A phenylalanine sits in a long, proline-studded loop of this target, a LexA family protein from Desulfobulbus. Elsewhere the site offers β-strands rich in valine and alanine, and an arginine-rich tail.

Target sequence: MQPPTARDIEIIGRPEASAGVAVALAVASVSAGFPSPAEDYIEQALDLNDLLITNPPATFFVRVTGTSMIEAGIHPDDILAVDRSREARHGDIVIAIVNGELTVKELATTPVLRLIPRNSAYEPIVLREHDDFEIIGKVTGLVRRFR

Starting design, a 73-residue minibinder: RRFPMTQGVEGKNVRATVVNPDDPDDRFELDFPFEDEELPLDPDRLTPAERRRLNEVEAFAVSVIELLEKEDQ

This is the structural model for those sequences.
Amino acid sequence: MQPPTARDIEIIGRPEASAGVAVALAVASVSAGFPSPAEDYIEQALDLNDLLITNPPATFFVRVTGTSMIEAGIHPDDILAVDRSREARHGDIVIAIVNGELTVKELATTPVLRLIPRNSAYEPIVLREHDDFEIIGKVTGLVRRFR
Amino acid sequence: RRFPMTQGVEGKNVRATVVNPDDPDDRFELDFPFEDEELPLDPDRLTPAERRRLNEVEAFAVSVIELLEKEDQ
């Protein structure tokens, strides 16, 4: 039994270039035995335009609204980055449109093309030639806000 | 405005935490899977691939913060 998939994700926007936000970059020490100094953050100003130009704006953000991927650590209200410029491969987590509904699933290309939920309460979706579907892009990152 | 960020490697993932400087209970946790085995980071000697990955994480964090701040307005 397939639950309604219209509630899996919500598109909330695309990244835009902005000069107004600088993120302090801290590189955690990976050397054993070094004490972490009181400065856990290493501030590094980066030119956002240079970063966005080298990572083209094929990326979308979606908000997860469903539970079909909970066993993969993707929870309701998470924000996923979806890269449309990369070819999705077997085992990738993807955003897809199936019969007009947006969904996040694991892509399997063998033995047959299908979308696999990472939740045992859901059934895989076998993608046949006559089905109305499109793979939108590969999930490349996740953001979770704690308030 | 600056958002403090801590970034590290945990297993197969690059993970980061970005804190709202105006509210220390308001934070974002970011998770970016590595496709390779766990790699040590040496900030004094980053490979080109490690530098690209760290730049991608930072760009993603900035973009998400900007997007979420626009949504909150």

Every structure here is a model, and every outcome comes from a computed assessment of the interface, with no affinity measured. At the outset, the binder's first strand pairs with target Ala22 to Ala28, its third strand pairs with target Leu142 to Phe146, and its helix lies across target Val21, Phe61 and Val143. Replacements are always in the binder, and each mutant is compared with the template, the best design so far.

What happens with p.Met5Val and p.Leu67Asn?

The mutant is inferior by the score and is dropped. In the template, first-strand Met5 packs against target Val23, while helix residue Leu67 rests on target Ile12 and Phe61. The mutant cannot be placed reliably, so its contacts are unknown. A shorter side chain and a polar amide may each cover these hydrophobic spots less well.

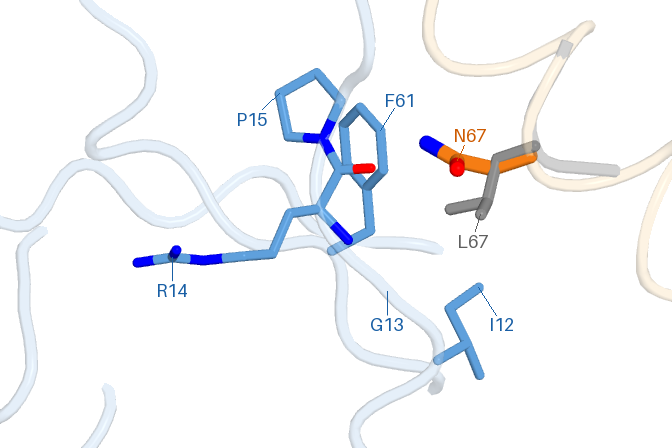
The p.Leu67Asn mutant is overlaid on the earlier pose near target Ile12, Pro15 and Phe61, with the old side chain gray, the new one orange and target residues blue. Each close-up shows one of several predicted models, with close polar atoms joined by dashes; the text follows the consensus of the predictions, so the two can differ.

How does p.Gln7Ala fare?

Predicted affinity rises, and this mutant becomes the template. Like glutamine, alanine at this first-strand position makes backbone hydrogen bonds with target Ala26 and Ala28. The binder shifts, and its Met5 now also reaches target Leu25. A small side chain plausibly lets the paired strands settle together more comfortably.

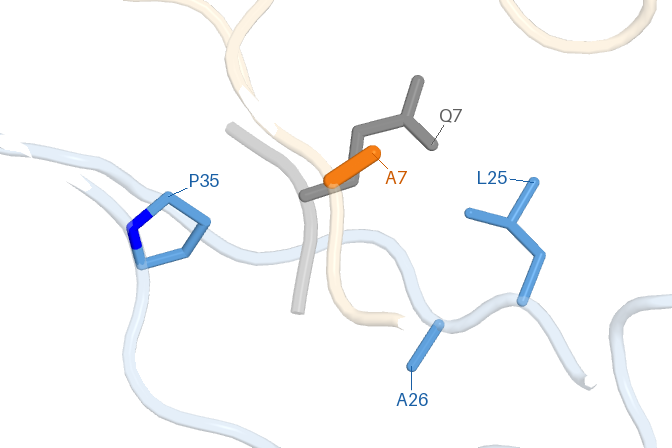
Replacement p.Gln7Ala is shown with target Leu25, Ala26 and Pro35.

What does p.Glu58Asp do in the helix?

It brings a predicted loss and is not kept. Glu58 lies against target Val23, Leu25 and Leu48, whereas aspartate reaches only Val23. The pose moves, and binder Glu66 stops packing on target Ser18. Aspartate may suit this greasy patch poorly because it keeps the charge while offering less hydrocarbon.

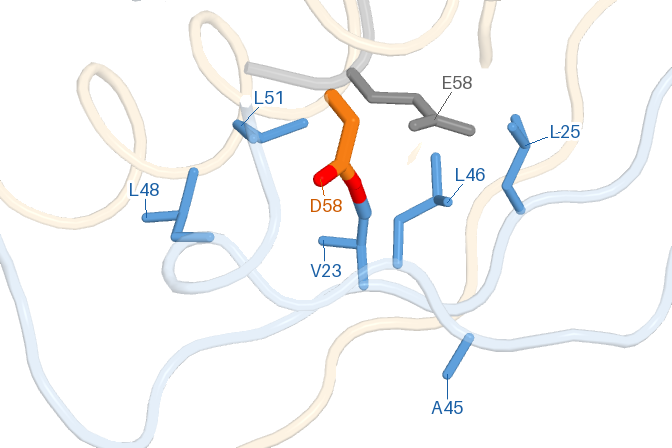
Replacement p.Glu58Asp appears beside target Val23, Leu25 and Leu48.

What comes of p.Arg1Ser with p.Val9Pro?

The pair is expected to hurt, so the template stays. Arg1 makes backbone bonds with target Gly20 and Ala22, and Val9 grazes target Ala28 and Val30; neither new residue holds a steady contact. As the binder shifts, its Phe3 also loses target Val21 and its pairing with target Ala22 and Ala24. Proline lacks a backbone NH and may unsettle the first strand, though its effect is not isolated.

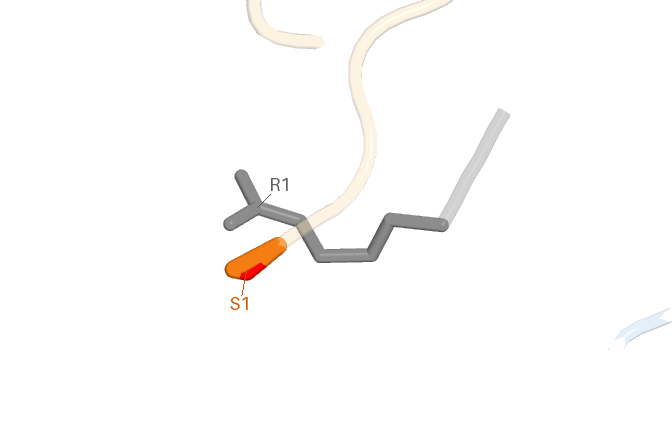
Replacement p.Arg1Ser is shown with the old binder overlaid on the new pose, with no target residue near enough to draw.

How do p.Arg1Glu, p.Asp26Gly and p.Arg27Leu perform together?

Predicted affinity falls sharply, and none is kept. Besides the pairing at Arg1, the template has a salt bridge from loop residue Asp26 to target Arg145, and third-strand Arg27 pairs with and packs against target Phe146. The mutant has no dependable pose. Glycine cannot form that salt bridge, but any of the replacements could contribute.

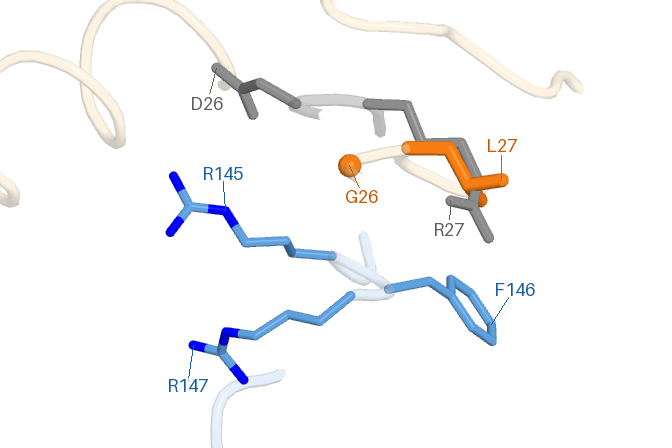
Replacements p.Arg27Leu and p.Asp26Gly are drawn with target Arg145, Phe146 and Arg147.

What about p.Arg1Ser, p.Glu58Ala and p.Glu66Ala?

This mutant is superior by the score and takes over as the template. Ser1 keeps the backbone bonds to target Gly20 and Ala22, so serine need not break that pairing. In the helix, Ala58 only brushes target Val23, and Ala66 gives up glutamate's hydrogen bond to target Ser18 and most of its packing on Ser18 and Val21. Binder Leu67 loses target Ile12, and binder Lys70 its salt bridge to target Glu16. These losses do not explain the result; removing carboxylates from hydrophobic surroundings may outweigh them.

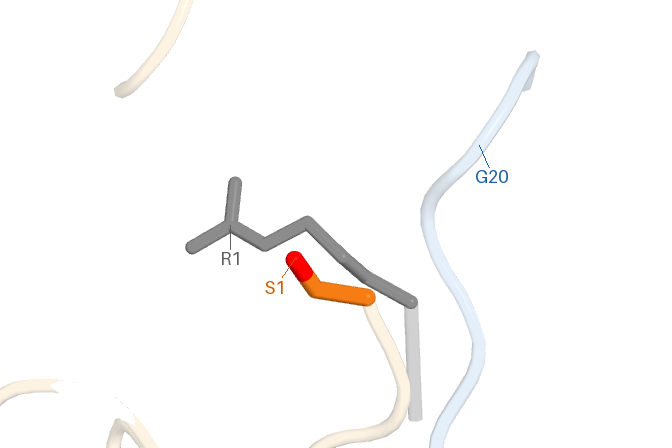
Replacement p.Arg1Ser is shown next to target Gly20.

Where does p.Ala7Leu lead?

It leads to a large predicted loss, and alanine stays. Leucine adds packing on target Leu25 and keeps the backbone bond to target Ala26, but loses the one to Ala28. Binder Ser1 also lets go of target Gly20, and binder Glu29 of target Phe34. With alanine ahead of both glutamine and leucine, bulk here probably interferes with strand pairing.

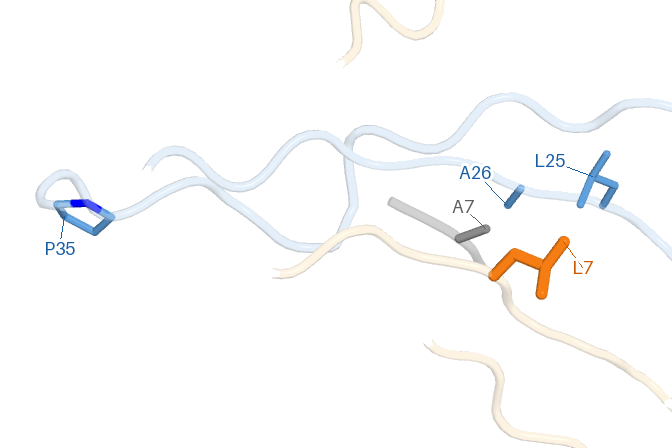
Replacement p.Ala7Leu is shown among target Leu25, Ala26 and Pro35.

What is the effect of p.Arg2Met, p.Arg51Gly and p.Leu68Phe?

The set is predicted to be deleterious and is discarded. First-strand Met2 spreads over target Ala22, Val23 and Ala24, where arginine meets only Ala24. In the helix, Phe68 packs on target Ile79 and Arg145, where leucine merely skims Arg63 and Arg145; position 51 has no lasting contact either way. However, binder Thr6 loses target Pro35, and binder Arg15 and Glu29 lose target Phe34. Those losses, or a helix loosened by glycine, may outweigh the added packing.

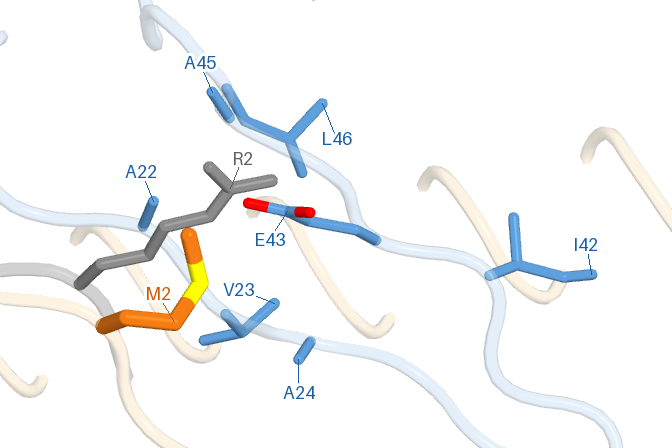
Replacement p.Arg2Met is drawn with target Ala22, Val23, Ala24 and Glu43.

What follows from p.Phe3Tyr, p.Gly8Val and p.Phe60His?

Predicted affinity is about level, and the template is retained. Tyr3 keeps phenylalanine's contacts and adds target Val23, while Val8, like glycine, hardly meets the target. In the helix, His60 trades packing on target Ala81 for Asn55, Pro56 and Phe61, with hydrogen bonding to Asn55. Binder Ala7 switches its pairing from target Ala26 and Ala28 to Val27 and Ser29. The gains and losses appear to cancel.

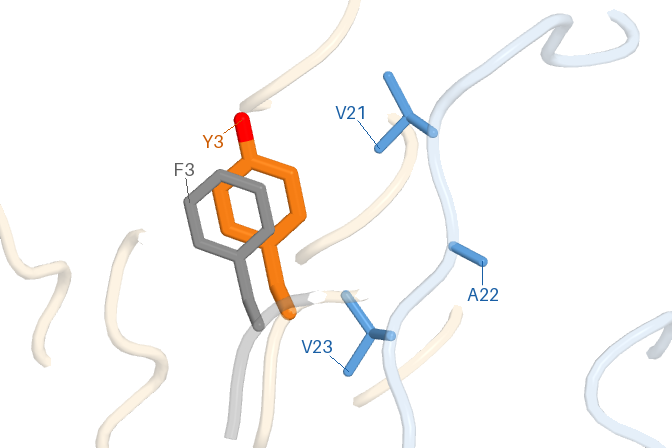
Replacement p.Phe3Tyr is shown with target Val21, Ala22 and Val23.

How does the third strand take p.Glu29Lys and p.Leu30Ala?

The mutant is far inferior by the score and is set aside. Lys29 preserves glutamate's packing on target Phe34 and Phe146 and its backbone bond to target Arg144. Ala30, though, only grazes target Val143, which leucine packs against, and binder Arg27 stops packing on target Phe146. Lost hydrophobic cover is a likely cause, and a positive charge near the target's arginines could add to it.

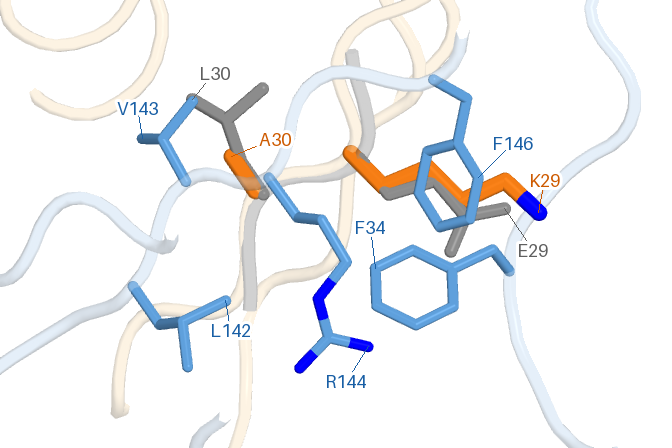
Replacements p.Glu29Lys and p.Leu30Ala appear with target Phe34, Val143, Arg144 and Phe146.

What results from p.Pro4Lys, p.Val64Ala and p.Ala66Glu?

Predicted affinity falls, leaving the template in place. First-strand Lys4 packs on target Tyr41, whereas proline just touches target Ala24. In the helix, Ala64 retains target Phe61 and Val143 but loses Ile79, and the restored Glu66 only brushes target Ser18, without its earlier hydrogen bond. Binder Ser1 also comes unpaired. Thinner packing and the returning charge are both plausible costs.

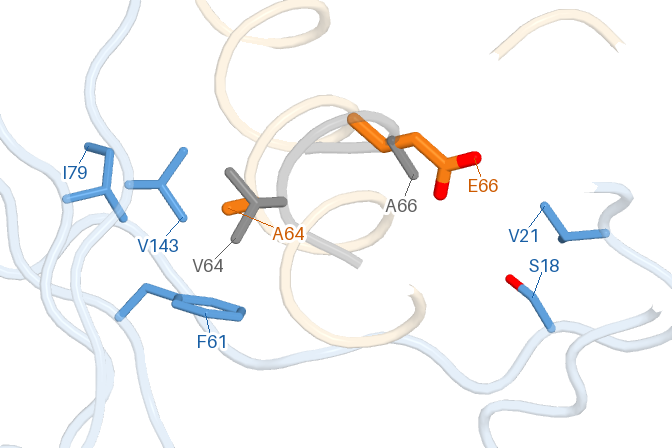
Replacements p.Val64Ala and p.Ala66Glu are shown with target Ser18, Val21, Phe61, Ile79 and Val143.

What does p.Asp31Glu do on its own?

It is predicted to be neutral and is not adopted. Either acid at this third-strand position packs on target Phe34 and makes a backbone bond with target Leu142. Binder Glu10 gains target Val30 while binder Arg2 loses target Ala24. The extra methylene seems to matter little when charge and pairing are preserved.

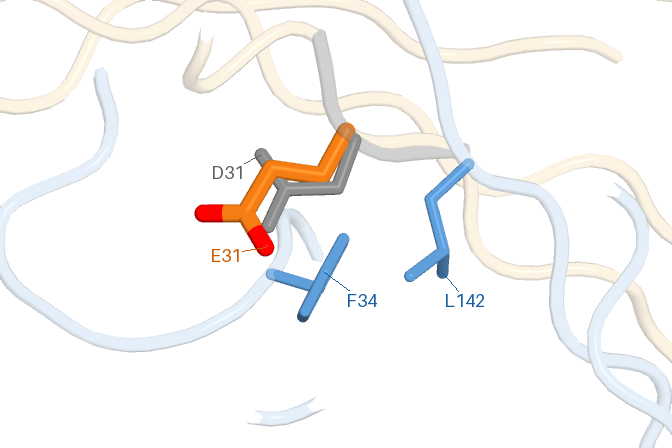
Replacement p.Asp31Glu is drawn beside target Phe34 and Leu142.

What happens when p.Phe3Arg joins p.Leu30Pro?

They are expected to hurt severely, and neither is carried forward. The template's Phe3 and Leu30 cover target Val21 and Val143, respectively, but the mutant yields no trustworthy pose. Arginine would bring charge to a hydrophobic spot, and proline could distort the third strand, so both paired strands may suffer.

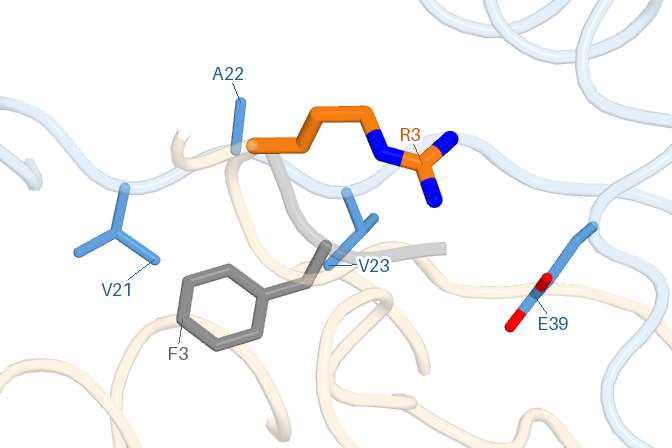
The p.Phe3Arg mutant is overlaid on the earlier pose near target Val21, Ala22, Val23 and Glu39.

How does a mutant with p.Met5Val, p.Arg15Gln and p.Ile65Val compare?

It shows a steep predicted loss, so the template stands. Val5 keeps its strand pairing and target Val23 but no longer reaches Leu25. Second-strand Gln15 stays on target Phe34 without arginine's hydrogen bond to the backbone of target Gly33. In the helix, Val65 loses isoleucine's hold on target Val21. Each side chain is shorter, and lost reach may be the shared problem.

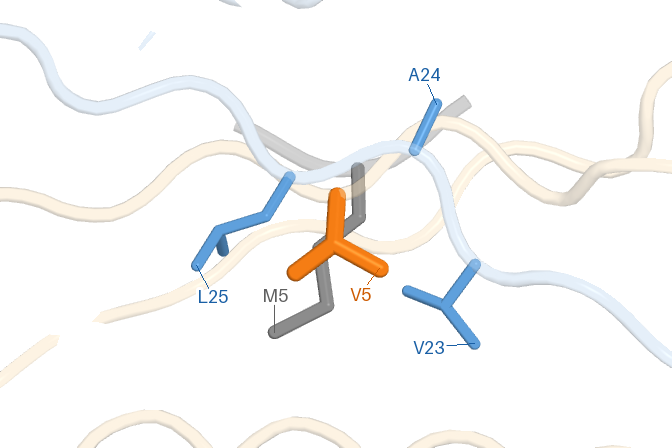
Replacement p.Met5Val is shown with target Val23, Ala24 and Leu25.

What do p.Thr6Val and p.Pro33His bring?

They bring a predicted gain, making this mutant the new template. First-strand Val6 gives up threonine's hydrogen bond to the backbone of target Ala38, but extends its packing from target Pro35 to Pro37 and Tyr41. Third-strand His33 makes a backbone bond with target Thr140, where proline has no stable contact, and binder Phe32 gains target Ala81 and Val143. Better nonpolar fit and longer pairing may both help, even though binder Glu35 now lies near the like-charged target Asp92.

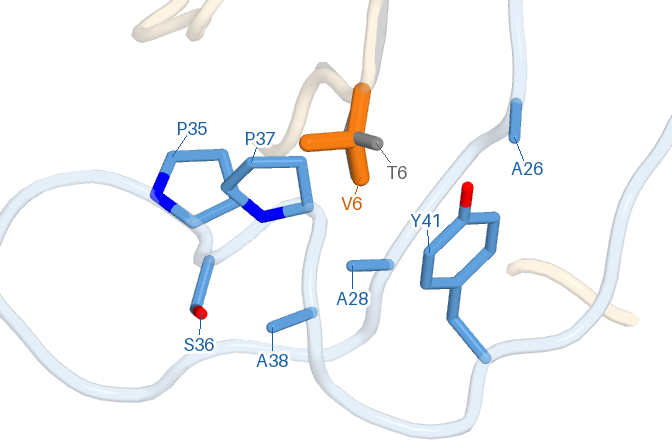
Replacement p.Thr6Val is drawn with target Pro35, Pro37, Ala38 and Tyr41.

What does p.Leu30Ala do alone?

It is predicted to be deleterious, and leucine stays. Alanine again makes only glancing contact with target Phe34, Leu142 and Val143, and binder Phe32 loses Val143 too. Binder Phe60 gains target Ala81, apparently without making up the difference. This isolated replacement supports the inference that target Val143 needs a substantial hydrophobic partner.

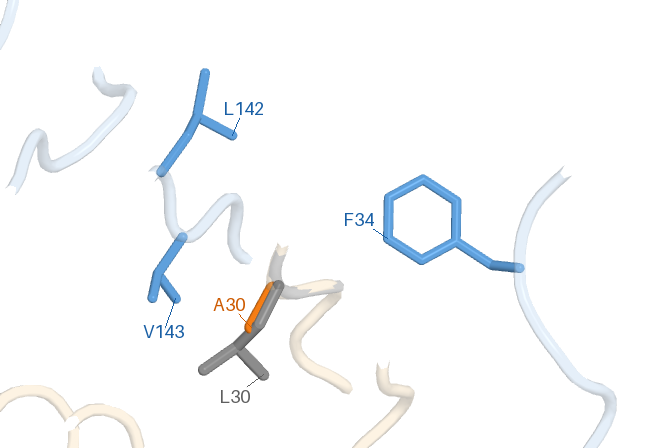
Replacement p.Leu30Ala is shown with target Phe34, Leu142 and Val143.

The best design overall carries p.Arg1Ser, p.Thr6Val, p.Gln7Ala, p.Pro33His, p.Glu58Ala and p.Glu66Ala. It is far superior to the start by the score, and its interface is modelled with confidence.

Final sequence: SRFPMVAGVEGKNVRATVVNPDDPDDRFELDFHFEDEELPLDPDRLTPAERRRLNEVAAFAVSVIALLEKEDQ

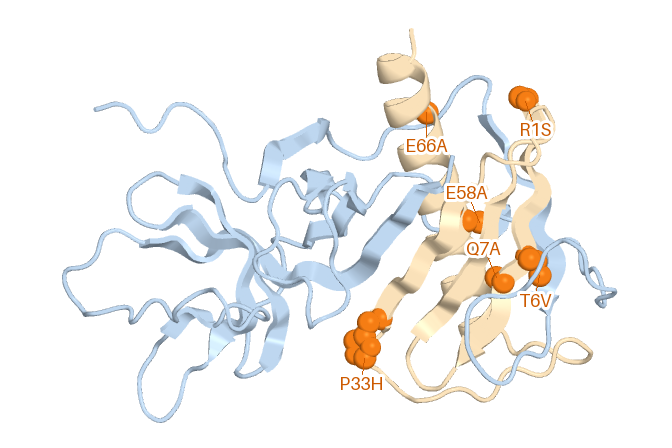
The whole final complex shows the target in pale blue and the binder in pale orange, with side chains that differ from the start as orange spheres.

For this target, the predictions favor a binder that pairs along target Gly20 to Ala28 and Thr140 to Phe146, with a helix covering the hydrophobic surface around target Phe61. The clearest preferences, from single replacements, are a small alanine at binder position 7 and leucine's bulk at position 30, against target Val143. Combined replacements suggest an aromatic ring at 3, a long methionine at 5, valine at 6 against the target's proline-rich loop, and a residue with a free backbone NH at 33.

On the helix, they lean toward hydrophobic Val64, Ile65 and Leu67, with uncharged alanines at 58 and 66. Binder Asp26, Glu35, Glu71 and Asp72 form modelled salt bridges with the target's basic residues, though none is tested alone. The changes to avoid are bulk at 7, aspartate at 58 and, less certainly, new prolines in the pairing strands or shorter side chains over the target's valines.